User: The target is phenol hydroxylase P5 protein from Micromonospora: MRGVDLAATWAVTVAGIDRAADHFWCTLADRMPTLLPERDAPLFLAALGWLATGDDDRAGRAALLTVLGRAWRDCHLGPHHQALVGDALVATVARHTRPRWTSALAAGWDSAARRALTAVRQAAERVGDGHAWWPVEVLDHDRPAEGVAILTVRPWRRLPFRPGQAVPVSVPGLPGRWRWYSPANAPRADGTIELHVRAAGAVSRVLVERVRPGGRLWLGPPRGAGLTLAPDSSADLLLAAGGTGLAPLRALVEQVAAAPAGRRVTLVSGVRAFADLYDPVSLDKLQVAHDWLTVVPAFSHDAHAEPAERGDALTVALRHHRPGQHVYACGPPAMVAGARLRLRAAGVPAAHIHLPDGCER

The starting design is a 74-residue minibinder: GLEELKRAIDAAAATLDDIAANVESTGGSDADKAEVATNYKILAYARELSRDGYPEPSQKNLNRLIRRMAPFLQ

How does it sit on the target?

Advisor: Every structure and binding effect here is a computer prediction, not a measurement. The binder docks through its second and third helices and the loop between them. All residues mentioned with numbers above 74 are the target's.

Binder Thr38, Ile42, Tyr45 and Leu65 gather around target Phe274, with Tyr45 also covering Pro280 and Val281. Lys41 hydrogen-bonds to the target backbone, and Tyr54, Ser58 and Asn61 to Asp284. On the third helix, Arg64, Arg67 and Arg68 form salt bridges with Glu309, Glu306 and Asp302, respectively.

User: What happens with Tyr45Phe and Leu62Pro?

Advisor: This mutant ranks worse, so the starting design stays. Phe45 keeps Pro280 and Val281 but loses Phe274, which Arg68 now touches, and Arg64 loses its salt bridge. Position 62 has no stable target contact either way, but proline could distort the third helix. The pair alone cannot show which replacement is responsible.

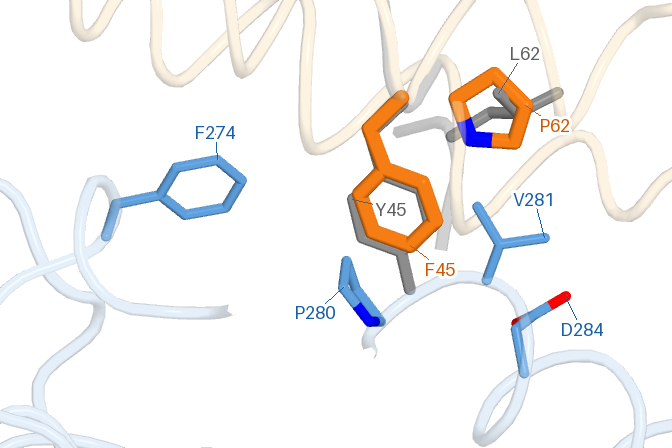
Tyr45Phe and Leu62Pro, with old side chains gray, new ones orange, and target Phe274, Pro280, Val281 and Asp284 blue. These views use one predicted model apiece and draw its polar contacts as dashes; the discussion ignores those that don't recur across predictions.

User: And Thr38Asn with Ile42Val?

Advisor: Together they are predicted to improve binding, giving the best design so far. Thr38 only rested against Phe274, whereas Asn38 also hydrogen-bonds to Asp302 and the backbone of Phe274 and Ala275. The smaller Val42 still touches Phe274. Elsewhere, Lys41 trades a backbone bond to Ala275 for one to Pro144, and Tyr45 gains one to Pro280. An amide can both donate and accept hydrogen bonds, which plausibly suits this exposed backbone, though its effect is not isolated.

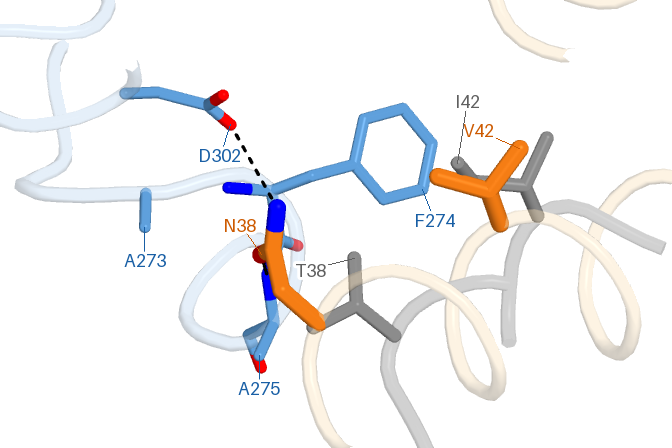
Thr38Asn and Ile42Val beside target Ala273, Phe274, Ala275 and Asp302.

User: What about Lys60Ser?

Advisor: It ranks better and is carried forward. Lys60, on the third helix, only grazed target Gln287 and Thr294. Ser60 hydrogen-bonds to Gln287, as nearby Ser58 now does too. A short hydroxyl side chain seems to fit here better than a long, flexible, charged one.

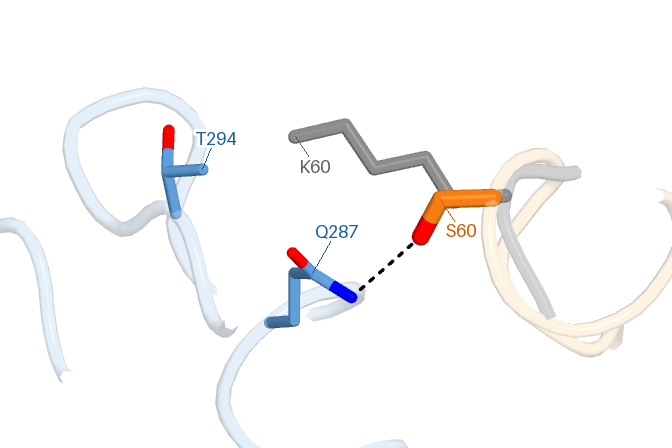
Lys60Ser with target Gln287 and Thr294.

User: How does Tyr45Phe do alone?

Advisor: It is predicted to improve binding and joins the best design so far. The ring still lies against Phe274, Pro280 and Val281, although the bond to the Pro280 backbone goes. This nonpolar patch may prefer a ring without a hydroxyl. The earlier setback now points toward Leu62Pro, though the surrounding design differs.

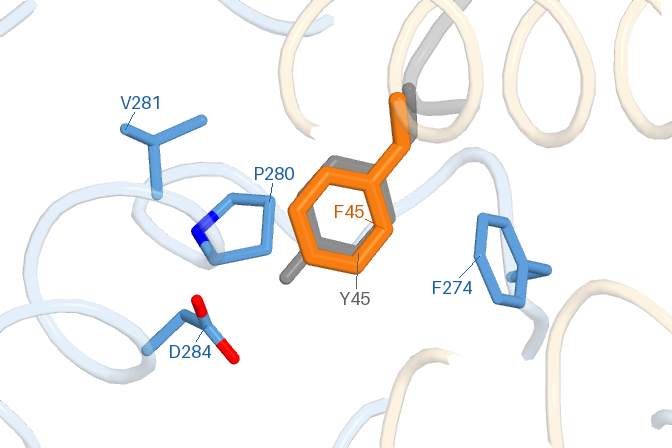
Tyr45Phe with target Phe274, Pro280, Val281 and Asp284.

User: What does Pro71Leu do?

Advisor: The ranking is essentially unchanged, so Pro71 stays. Leucine reaches from the third helix to target His304, where proline had no lasting contact, but the added contact brings no evident gain.

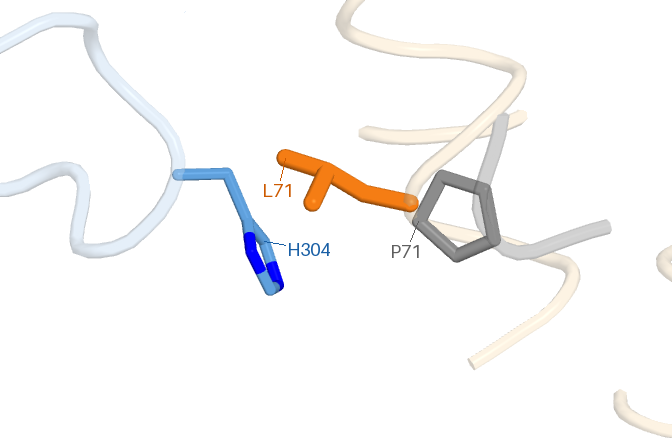
Pro71Leu beside target His304.

User: And Phe45Ile?

Advisor: This replacement is predicted to impair binding and is dropped. Ile45 keeps Phe274 and Pro280 but loses Val281, which Leu49 picks up. Hydrogen bonds from Asn38 to Phe274 and from Tyr54 to Asp284 also disappear. Isoleucine branches close to the backbone and may fit this patch less well than a flat ring.

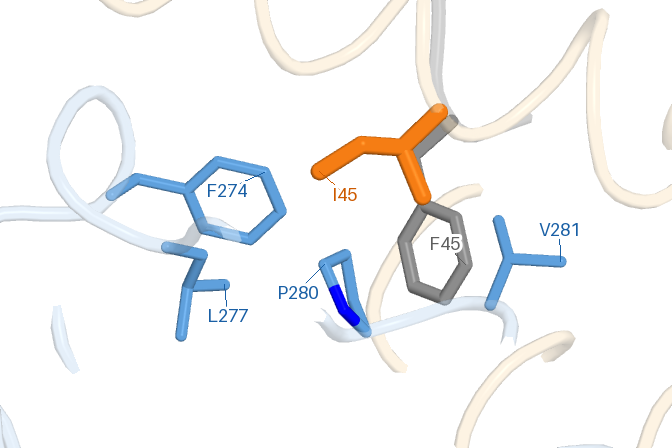
Phe45Ile with target Phe274, Leu277, Pro280 and Val281.

User: What about Arg64Asp with Arg68Tyr?

Advisor: The mutant ranks far worse, and both arginines stay. Arg64 paired with Glu309 and touched Pro297, while Arg68 paired with Asp302 and lay against Phe274 and His304. The mutant cannot be placed reliably, so its contacts are unknown. Removing positive charges and adding a negative one probably works against this acidic surface.

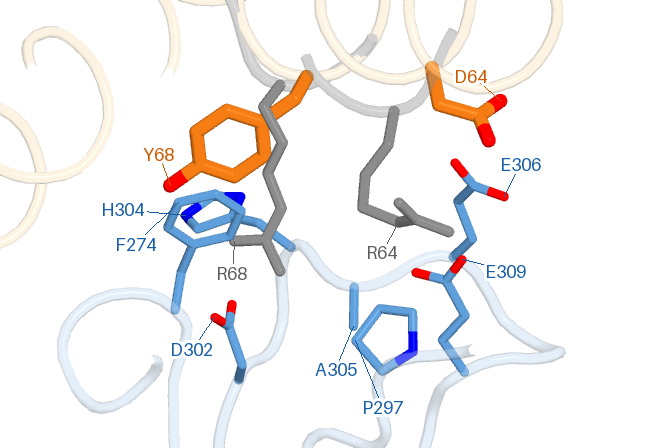
Arg64Asp and Arg68Tyr, overlaid on the earlier design's pose, with target Phe274, Asp302, His304 and Glu309.

User: How do Glu48Asp and Leu65Phe fare?

Advisor: They are predicted to impair binding greatly, and neither is kept. Position 48 hardly reaches Val281 with either side chain. Phe65 touches Phe274 as leucine did, but Asn38 loses its hold on that residue, and Glu35 loses a hydrogen bond to His304. The larger ring may crowd the cluster around Phe274, although Asp48 could also weaken the second helix.

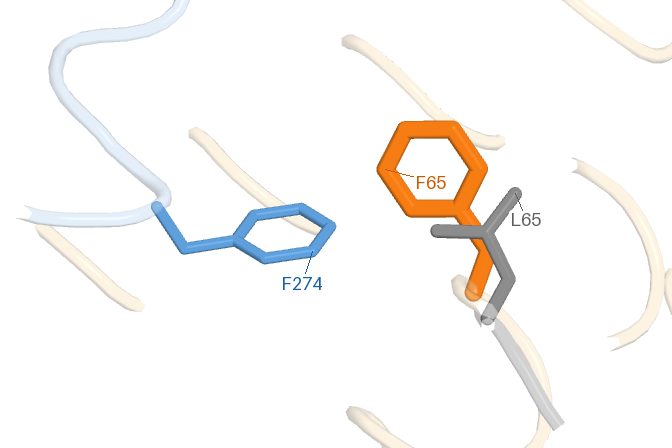
Leu65Phe beside target Phe274.

User: And Phe45Trp with Arg67Ser?

Advisor: This pair ranks far worse and is set aside. Trp45 touches the same target residues as Phe45, while Ser67 replaces the packing and salt bridge at Glu306 with a hydrogen bond. The lost charge pairing, tryptophan's bulk or both could be responsible.

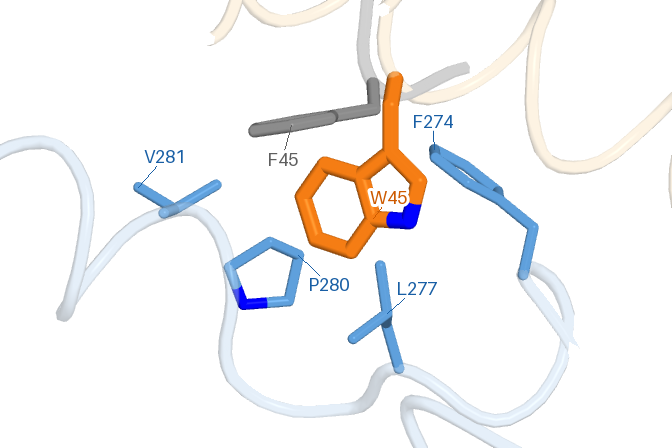
Phe45Trp with target Phe274, Leu277, Pro280 and Val281.

User: What happens with Glu35Asp and Lys41Ile?

Advisor: Predicted binding is greatly impaired, so the best design so far stands. On the second helix, Glu35 hydrogen-bonded to His304, while Lys41 bonded to the Pro144 backbone and leaned on Ala275. No trustworthy binding arrangement emerges for the mutant. Aspartate has less reach and isoleucine's side chain cannot hydrogen-bond, so either might loosen this edge.

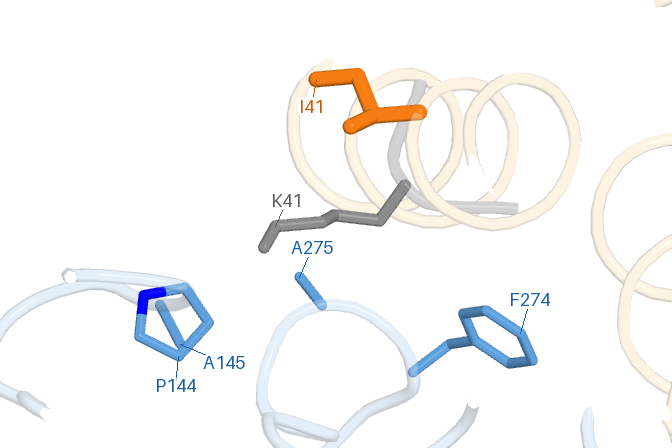
Lys41Ile, overlaid on the earlier design's pose, with target Pro144, Ala145, Phe274 and Ala275.

User: What about Ala37Arg with Phe45Leu?

Advisor: The mutant ranks about the same and is not adopted. Position 37 only brushes Ala275 before and after. Leu45 keeps Phe274 and Pro280 but loses Val281, just as isoleucine did, so that loss alone probably does not explain isoleucine's result. Leucine's shape may be better tolerated, unless Arg37 compensates.

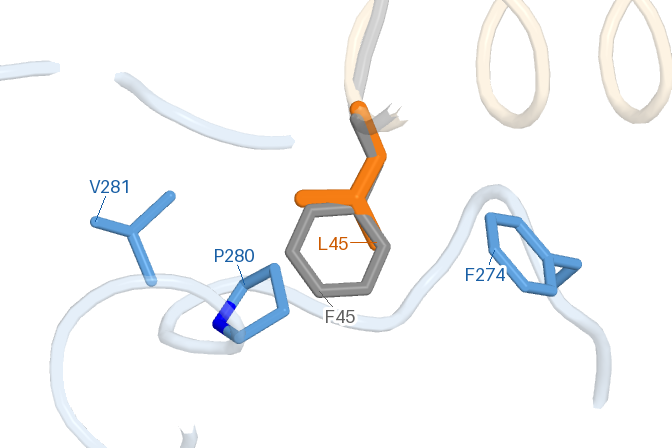
Phe45Leu with target Phe274, Pro280 and Val281.

User: And Phe45Ile with Arg68Lys?

Advisor: It ranks far worse, and neither replacement stays. Ile45 again misses Val281. Lys68 retains Phe274 and the Asp302 salt bridge but loses His304. Glu35's bond to His304 also goes, as do Asn38's bond and Leu65's packing at Phe274. Since Phe45Ile alone costs less, arginine at 68 probably contributes shape and reach as well as charge.

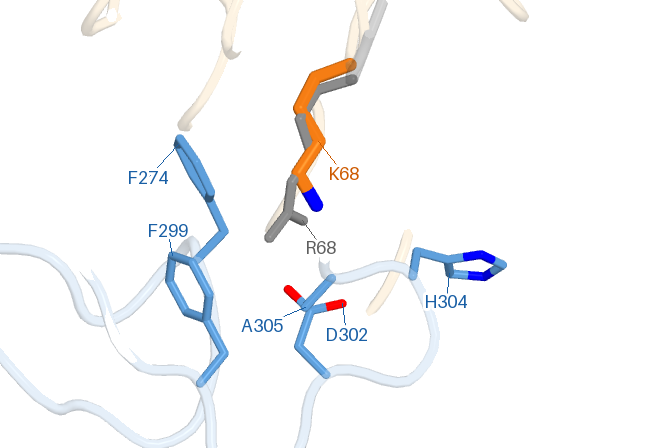
Arg68Lys with target Phe274, Asp302 and His304.

User: How do Val42Ala and Glu48Ala fare?

Advisor: They rank better, making this the best design so far. Ala42 still meets Phe274, and position 48 remains at the fringe of Val281. Phe274 gains Arg64 as a neighbor and loses Phe45, while Glu35 comes near the like-charged Asp302. These contacts do not clearly explain the gain. Alanine's strong preference for helices may help.

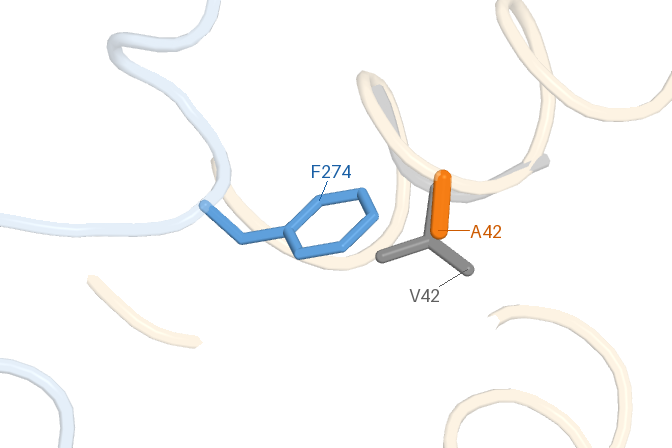
Val42Ala beside target Phe274.

User: What does Pro57Lys do?

Advisor: It is predicted to impair binding severely, so proline stays. Pro57, in the connecting loop, only skimmed Asp284 and Val288. Lys57 lies against Gln287 and Val288 and hydrogen-bonds to the backbone of Gln287, His290 and Leu293. Farther away, some contacts form, but Glu35 leaves His304 and Asn38 loses its bond to Phe274. Proline's rigidity may hold the loop in a shape that matters more than the added contacts.

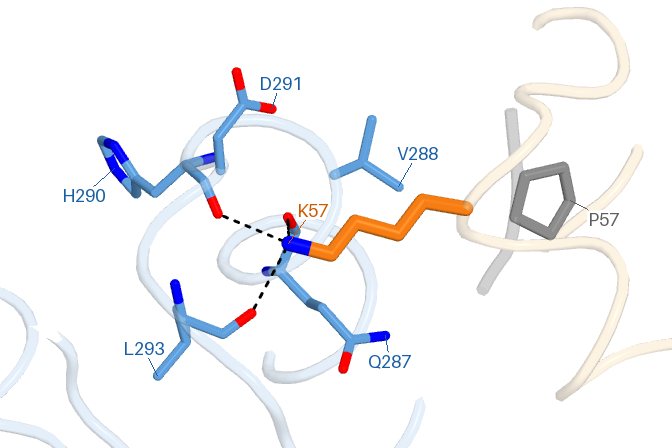
Pro57Lys, with the old binder overlaid on the new pose, near target Gln287, Val288, His290 and Leu293.

User: Which design is best overall?

Advisor: The one carrying Thr38Asn, Ile42Ala, Tyr45Phe, Glu48Ala and Lys60Ser. It ranks far better than the start, and its interface is predicted with confidence.

Its sequence is: GLEELKRAIDAAAATLDDIAANVESTGGSDADKAEVANNYKALAFARALSRDGYPEPSQSNLNRLIRRMAPFLQ

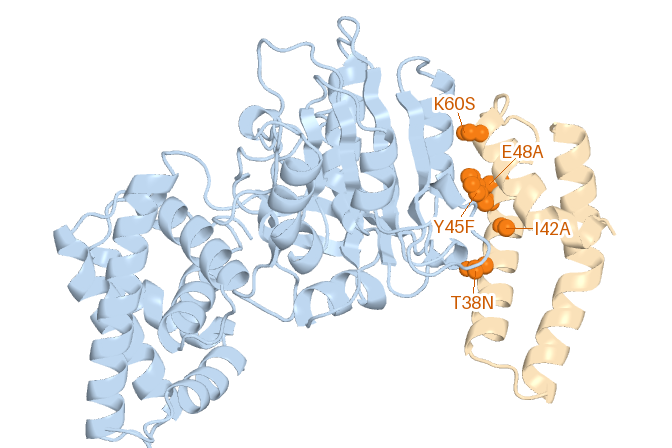
The final complex, with the target pale blue, the binder pale orange and side chains that differ from the start as orange spheres.

User: What does this target want from a binder?

Advisor: The predictions favor a close but uncrowded fit around target Phe274, with a small side chain at binder position 42 and leucine at 65. Phenylalanine at 45 covers Pro280 and Val281, and leucine may be tolerated there.

Around that core, they favor Asn38 and Lys41 bonding to the target backbone, Tyr54, Ser58 and Asn61 bonding to Asp284, and serines at 58 and 60 meeting Gln287. Arginines at 64, 67 and 68 match the acidic Glu309, Glu306 and Asp302.

They disfavor isoleucine at 45 and lysine in place of Pro57. With less certainty, because these replacements come in pairs, they also argue against proline at 62, larger rings at 45 or 65, a nonpolar residue at 41, and giving up the arginines. Extra contacts alone do not ensure better predicted binding.